Q: What does the starting design look like on its target, a DUF6984 family protein from Pseudomonadota?

The target sequence: MNKKEISFVSYLISLNPEKKYLINNISEINVEDSPDGGMGSLIFSSDKKDRKLGSDLSSFEFNDLDGVKVIVNLVLDNYGDLYELDIWKTDFSSLISFPDISTNF

The starting nanobody: QLQLVESGGGLVQPGGSLRLSCEASGFIFSVNSTYWYRQAPGKQRELVAFIKHRDRIGYADSVKGRFTISRDNAKNTVYLQMNSLRPEDTAIYYCVTYVIEGGHSVTYWGKGTPVTVSS

Here is the predicted structure of the unmutated complex.
Amino acid sequence: MNKKEISFVSYLISLNPEKKYLINNISEINVEDSPDGGMGSLIFSSDKKDRKLGSDLSSFEFNDLDGVKVIVNLVLDNYGDLYELDIWKTDFSSLISFPDISTNF
Amino acid sequence: QLQLVESGGGLVQPGGSLRLSCEASGFIFSVNSTYWYRQAPGKQRELVAFIKHRDRIGYADSVKGRFTISRDNAKNTVYLQMNSLRPEDTAIYYCVTYVIEGGHSVTYWGKGTPVTVSS
Repeated sequence: MNKKEISFVSYLISLNPEKKYLINNISEINVEDSPDGGMGSLIFSSDKKDRKLGSDLSSFEFNDLDGVKVIVNLVLDNYGDLYELDIWKTDFSSLISFPDISTNF
Repeated sequence: QLQLVESGGGLVQPGGSLRLSCEASGFIFSVNSTYWYRQAPGKQRELVAFIKHRDRIGYADSVKGRFTISRDNAKNTVYLQMNSLRPEDTAIYYCVTYVIEGGHSVTYWGKGTPVTVSS
């Protein structure tokens, strides 16, 4: 993950204080792009086997720089580990920028 | 291994309809998000629609109101209903999914099903 992705995902985790421990190793987690056509969704790698969808950790909504709504969900697996950063820009165009949320920590 | 087989493509007149199917087979326990892409001759592939876990559904602006994606989990099949087809919808349509294998995401593509919209 790049610095902007780390900052944004860390913010989303912090919205659920009992899960803040997930931030500790976030820069070490390998991610892969989702086949979403450049909207910015990330799939988090894990060494655990038999991973399944778990709970939604947090959701977030913002307008991109072109005014288009972006809907975000941070999802955990069945082990409580990060599974997916799900980004849906509602017109399917590429994400221009994550919001600047560093001032909101 | 996961295999994806698309079907339901063909030749149709403008204003017509087709229903595409994407049938998945294999022993996968990871939750799948399924995406429909299309590629016209000489163009880059473009995302058309998706259905994600928890049935979160999205469409490209070019197909909103005309295309409908749905899933039948009992048949491991995702459908793309294409109505009011236009010549610019002519393309090879691919379904795409990912699975978690050994802790890594692996992306699978079907071979594609051709759709031709012409008078």

A: Every structure and every effect on binding here is a model's prediction, with no experiment behind it. Residues are numbered sequentially along each chain, not by an antibody scheme.

The nanobody covers several target strands and their neighboring loops. In CDR2, Lys52, Arg54 and Arg56 form salt bridges with an acidic patch made of the target's Asp56 and Asp86. Binder Tyr35 and Tyr37 hydrogen-bond to the target loop running from Ser34 to Gly37, while binder Phe50 rests against target Trp88 and Phe92. CDR3 lies across the target's Pro35, Ile43 and Tyr83.

Q: The first candidate combines Val31Phe, Arg56Tyr and Ser105Lys. What happens?

A: Val31 in CDR1 has no lasting contact, Arg56 pairs with both aspartates of the patch and touches target Asn73, and Ser105 in CDR3 meets target Ile43. The combination is predicted to impair binding severely. It has no reliable placement on the target, so its contacts are unknown. Losing the arginine's charge may contribute, but the replacements cannot be judged separately.

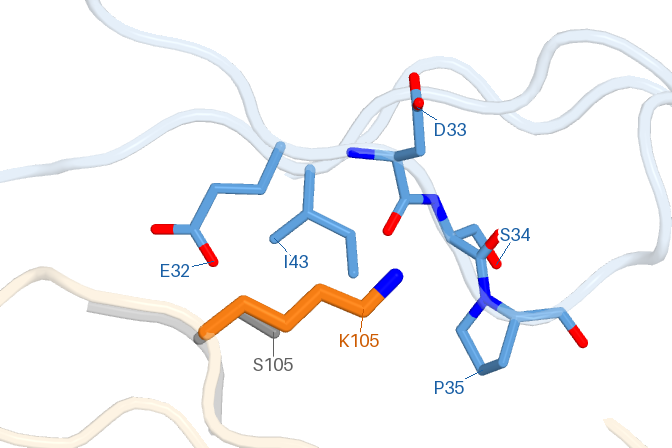
Ser105Lys, laid onto the starting pose near target Glu32, Pro35 and Ile43, with the old side chain gray, the new one orange and target residues blue. Dashes in these pictures mark polar contacts in a single prediction; the text follows the consensus of the predictions, so the two can differ.

Q: What about Phe50Tyr, Lys52Tyr and Ile100Pro?

A: Phe50 touches target Trp88 and Phe92, Lys52 pairs with target Asp86, and Ile100 in CDR3 lies against target Arg51 and Tyr83. This candidate is expected to be a weaker binder than the start, and its position is uncertain. Tyrosine cannot supply the lysine's salt bridge, and proline may distort CDR3; either could be responsible.

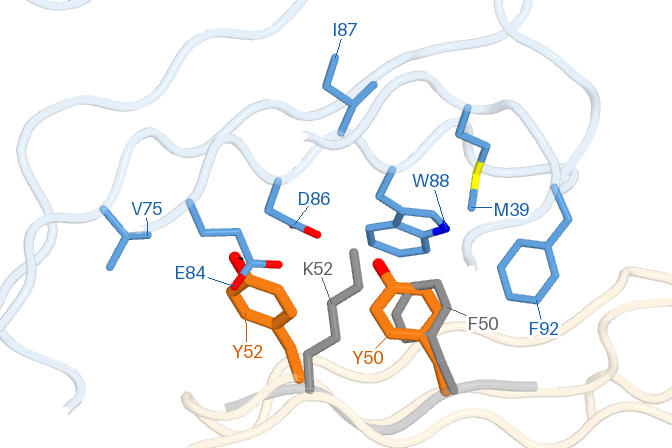
Phe50Tyr and Lys52Tyr, with target Asp86, Trp88 and Phe92.

Q: And Ile100Phe alone?

A: It replaces that same isoleucine beside target Arg51 and Tyr83. The modelled interaction gets stronger, making this the current lead. Phe100 contacts target Ile43 and Tyr83, and its broad ring probably covers that hydrophobic surface more fully.

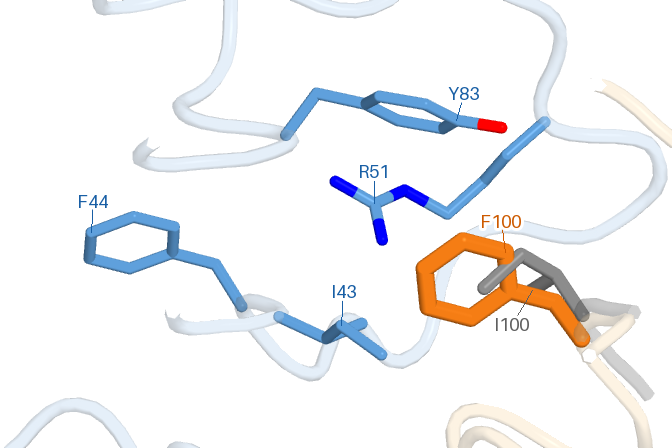
Ile100Phe among target Ile43, Phe44, Arg51 and Tyr83.

Q: With Phe100 in place, how do Tyr35Arg, Arg54Leu and Tyr98Phe fare?

A: Tyr35 in CDR1 hydrogen-bonds to target Ser34. Arg54 engages the target's Asp56 and Gly54 backbone, and Tyr98 in CDR3 hydrogen-bonds to target Glu84 while touching Pro35 and Ile43. The set is computed to be highly unfavorable, and no dependable arrangement emerges. Disturbing polar contacts in all three CDRs at once may be too much.

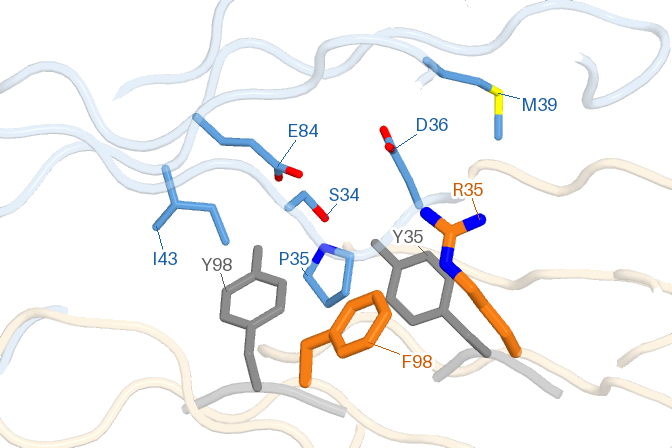
Tyr35Arg and Tyr98Phe, with target Ser34, Pro35, Ile43 and Glu84.

Q: What does Phe100Gly do?

A: It removes the ring lying on target Ile43 and Tyr83, and the modelled interaction gets weaker. Glycine only grazes Tyr83, which supports the idea that this position benefits from hydrophobic bulk.

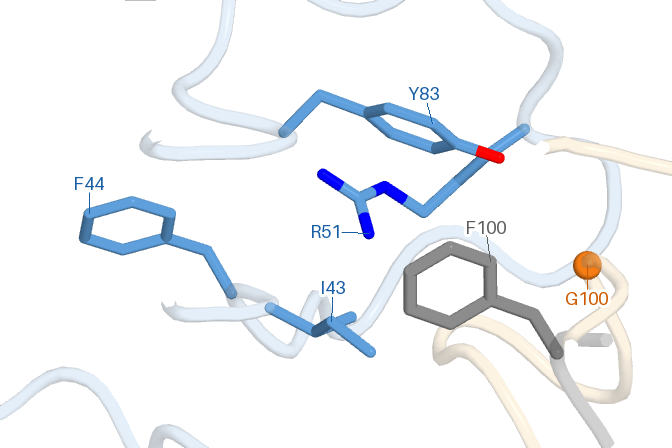
Phe100Gly beside target Ile43 and Tyr83.

Q: Suppose Asn32Met, Tyr98Met and Gly103His go in together?

A: Asn32 in CDR1 hydrogen-bonds to target Tyr83, and Tyr98 to target Glu84. Gly103 in CDR3 shares a backbone hydrogen bond with target Ser46. Together the replacements are predicted to impair binding. Met32 finds no steady partner, and Met98 stays against target Pro35 and Ile43 without bonding to Glu84. His103 reaches target Ser45, Ser46 and Asp47. The lost hydrogen bonds or the missing ring at 98 could account for the result.

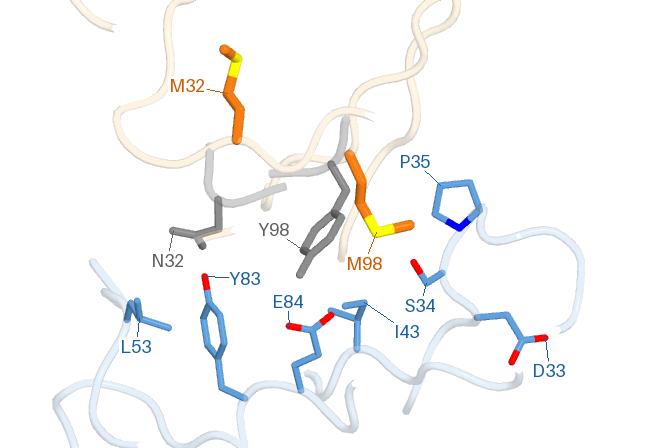
Tyr98Met and Asn32Met, with target Pro35, Ile43, Tyr83 and Glu84.

Q: How does Arg56Ser compare with the current lead?

A: In that design, binder Arg56 pairs with target Asp56 and touches Asn73. The serine version is expected to be a weaker binder. It makes no lasting contact, presumably being too short to reach the acidic patch, and it brings no complementary charge.

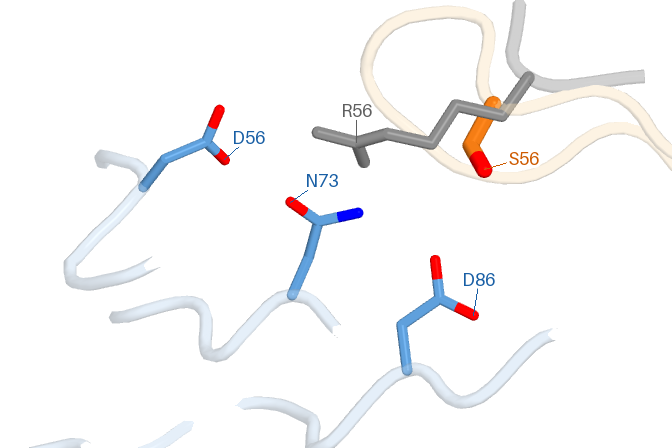
Arg56Ser facing target Asp56, Asn73 and Asp86.

Q: And Lys52Asn, nearby in CDR2?

A: Lys52 lies against target Asp86 and forms a salt bridge with it. The modelled interaction gets much weaker, and the nanobody can no longer be placed with confidence. A long, positive side chain seems to matter opposite this aspartate.

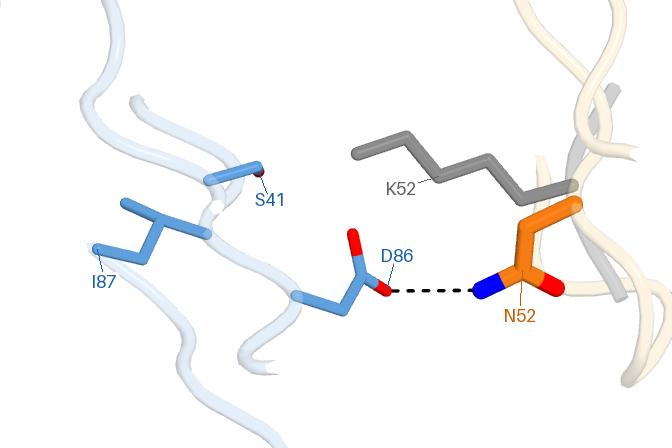
Lys52Asn near target Ser41, Asp86 and Ile87.

Q: What comes of Arg56Lys?

A: The arginine at target Asp56 and Asn73 is again replaced. Predicted binding is about the same, so the current lead stays. Lys56 pairs with target Asp86 instead and leans on Trp88. Set beside the serine result, this suggests that a long, positive side chain serves here with either aspartate as its partner.

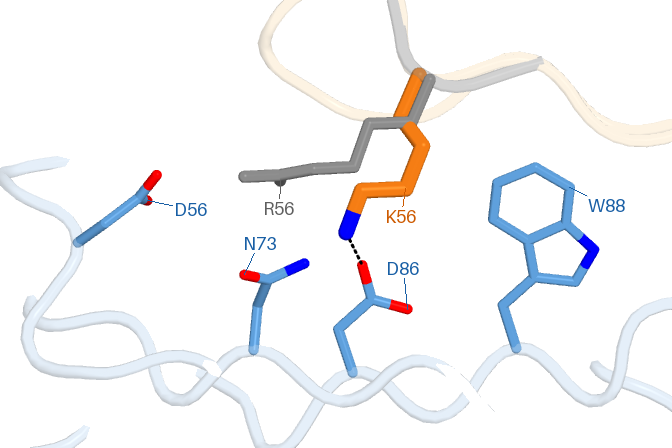
Arg56Lys with target Asp56, Asn73, Asp86 and Trp88.

Q: What if Lys52Asn comes with Arg54Leu and Ser105Ala?

A: Lys52 and Arg54 form salt bridges with target Asp86 and Asp56, respectively. Ser105 hydrogen-bonds to target Glu32 and touches Ile43. This combination is computed to be unfavorable. Asn52 hydrogen-bonds to Asp86, Leu54 hardly reaches Asp56, and Ala105 keeps a backbone bond to Glu32. Binder Arg56 also loses its salt bridge, so reduced charge pairing is a likely cause. The contacts do not explain why the penalty is smaller than for Lys52Asn alone.

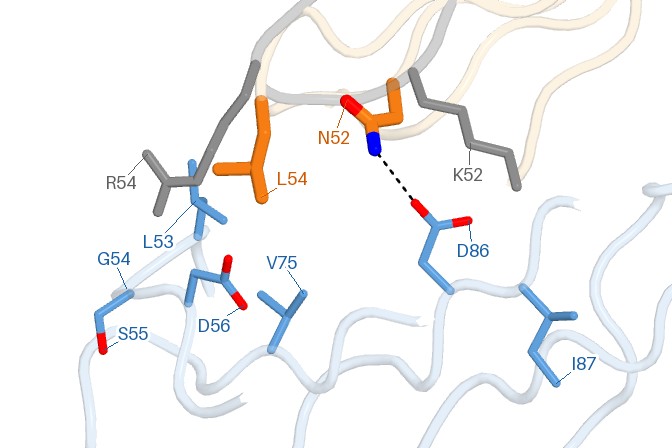
Arg54Leu and Lys52Asn, with target Gly54, Asp56 and Asp86.

Q: How about Thr107Ala?

A: Thr107 in CDR3 sits against target Pro35. The alanine version is expected to be a far weaker binder, with no trustworthy bound position. One contact hardly explains so large an effect; the threonine may also help hold CDR3 in shape.

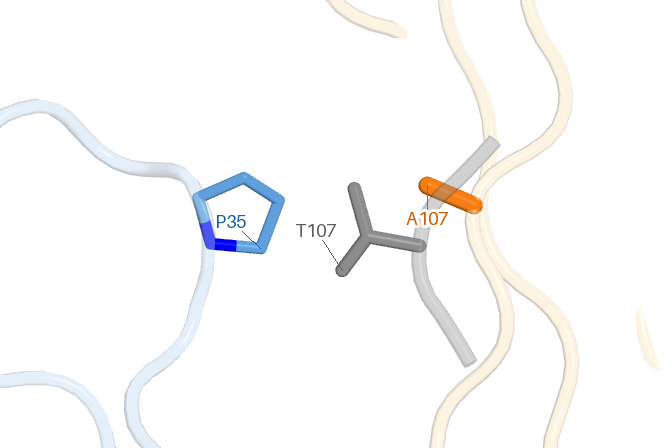
Thr107Ala next to target Pro35.

Q: What is the prediction for Tyr98Trp?

A: Tyr98 touches target Pro35 and Ile43 and hydrogen-bonds to Glu84. The replacement is predicted to improve binding, and it joins Phe100 in the current lead. Trp98 gives up the bond to Glu84, keeps both nonpolar contacts and adds target Tyr83. The larger ring's packing apparently outweighs the lost hydrogen bond.

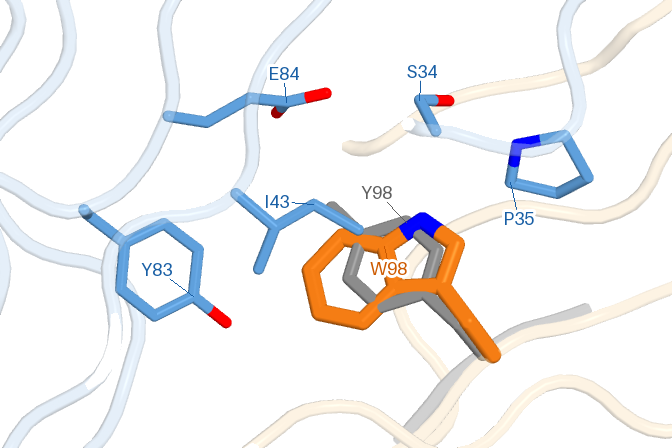
Tyr98Trp among target Pro35, Ile43, Tyr83 and Glu84.

Q: What do His53Ser, Gly58His and Ser105Ala do to that design?

A: In CDR2, His53 touches target Leu53 and hydrogen-bonds to Glu84, while Gly58 only brushes target Trp88 and Phe92. Ser105 meets target Glu32 and Ile43. The modelled interaction gets much stronger, and all three replacements enter the current lead.

Ser53 preserves the histidine's contacts, and Ala105 rests on Glu32 and Ile43 without the hydrogen bonds. His58 now lies against Trp88 and Phe92. Nearby, binder Phe50 gains target Met39, and Lys52 hydrogen-bonds to target Ser41. Filling the space beside the aromatic pair plausibly helps, though this candidate alone cannot assign the credit.

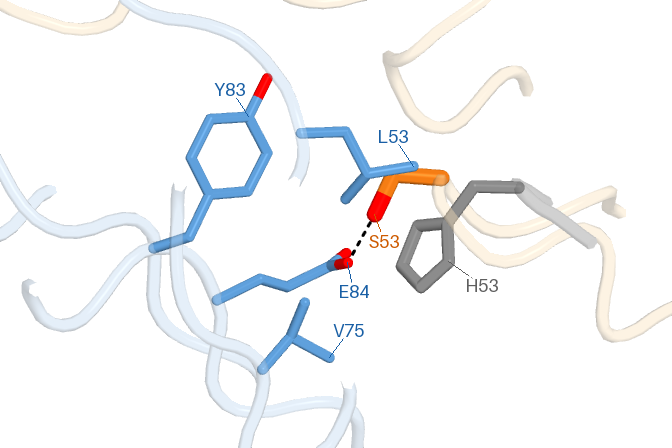
His53Ser with target Leu53, Val75, Tyr83 and Glu84.

Q: And Gly103Ile?

A: Gly103 has its backbone bond to target Ser46. Isoleucine here is computed to be strongly unfavorable. Its backbone bonds to target Ser45 instead, and it touches Ser46 and Asp47. Those contacts offer no clear explanation, but a side chain that branches so near the backbone may strain the loop.

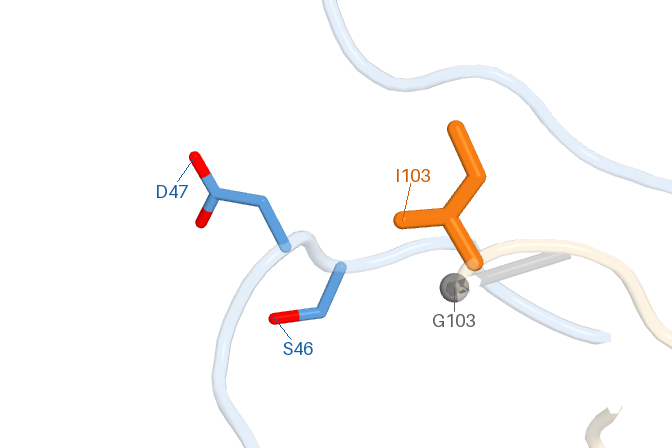
Gly103Ile beside target Ser46 and Asp47.

Q: What happens with His58Gly?

A: This removes the ring beside target Trp88 and Phe92 while leaving binder Ser53 and Ala105 in place. The reversal is predicted to impair binding. Glycine scarcely reaches the aromatic pair, binder Phe50 loses target Met39, and binder Leu47 loses target Asp36. His58 therefore appears to supply at least part of the earlier gain, perhaps also by positioning its neighbors.

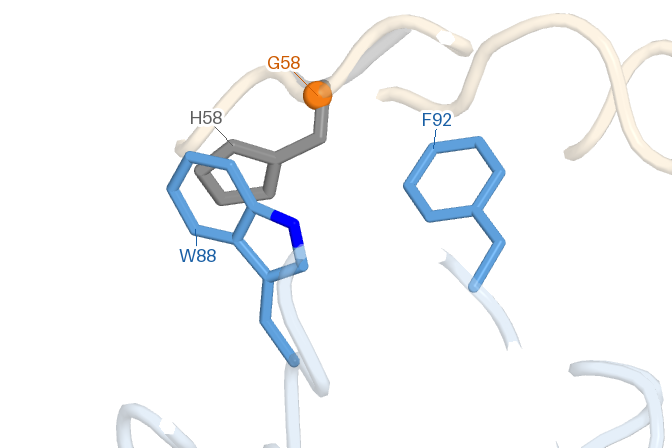
His58Gly facing target Trp88 and Phe92.

Q: How does Gly103Gln turn out?

A: It replaces the glycine bonded to the backbone of target Ser46. The modelled interaction is essentially unchanged, and the current lead keeps glycine. Gln103 makes a backbone bond to target Ser45 and touches Ser46 and Asp47, just as isoleucine does. That points to isoleucine's shape or hydrophobicity, more than its size, as the difficulty.

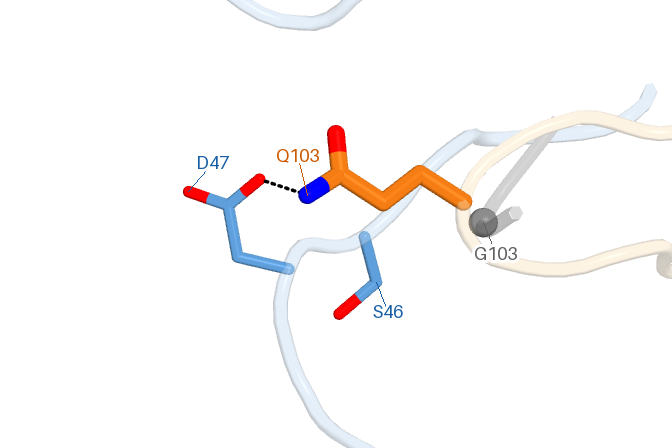
Gly103Gln beside target Ser46 and Asp47.

Q: What about Asn32Val?

A: Asn32 hydrogen-bonds to target Tyr83. The candidate is expected to bind about as well as the current lead and is not carried forward. Val32 only skims target Leu53 and Tyr83, so that hydrogen bond seems dispensable.

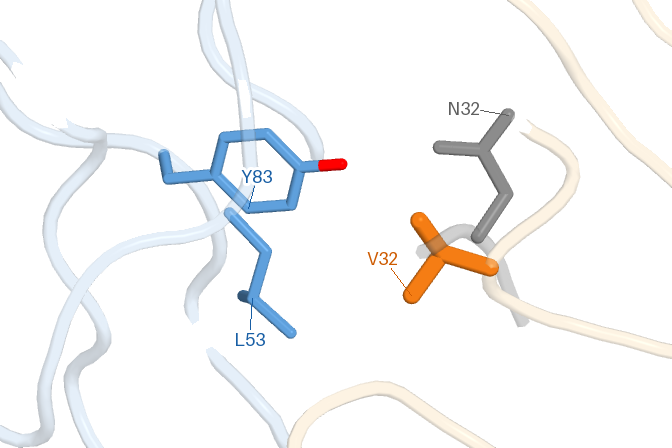
Asn32Val near target Leu53 and Tyr83.

Q: Which design comes out best overall?

A: The one carrying His53Ser, Gly58His, Tyr98Trp, Ile100Phe and Ser105Ala. It is expected to be a much stronger binder than the start, and its interface is predicted with confidence.

Its sequence: QLQLVESGGGLVQPGGSLRLSCEASGFIFSVNSTYWYRQAPGKQRELVAFIKSRDRIHYADSVKGRFTISRDNAKNTVYLQMNSLRPEDTAIYYCVTWVFEGGHAVTYWGKGTPVTVSS

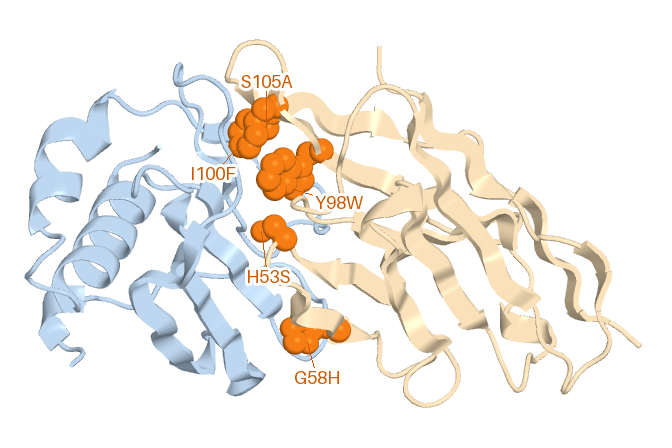
The final complex, with the target pale blue, the binder pale orange and the side chains that differ from the start as orange spheres.

Q: So what does this target want from a binder?

A: The predictions favor ring-shaped side chains over two hydrophobic areas. Binder Trp98 and Phe100 cover the surface formed by target Pro35, Ile43 and Tyr83, while binder Phe50 and His58 meet target Trp88 and Phe92. Single replacements support the choices at 58, 98 and 100.

They also favor long, positive side chains in CDR2 opposite target Asp56 and Asp86: lysine at 52, arginine or lysine at 56, and probably arginine at 54, which is only changed in combination. Around target Pro35, they favor keeping binder Thr107, and Tyr35 and Tyr37 provide hydrogen bonds to that loop. Small residues fit at binder positions 53 and 105, though their separate contributions are unknown. Position 32 accepts asparagine or valine, and 103 accepts glycine or glutamine.

The predictions argue against removing CDR2's positive charges, cutting 58 or 100 down to glycine, shortening Thr107 to alanine, or placing isoleucine at 103.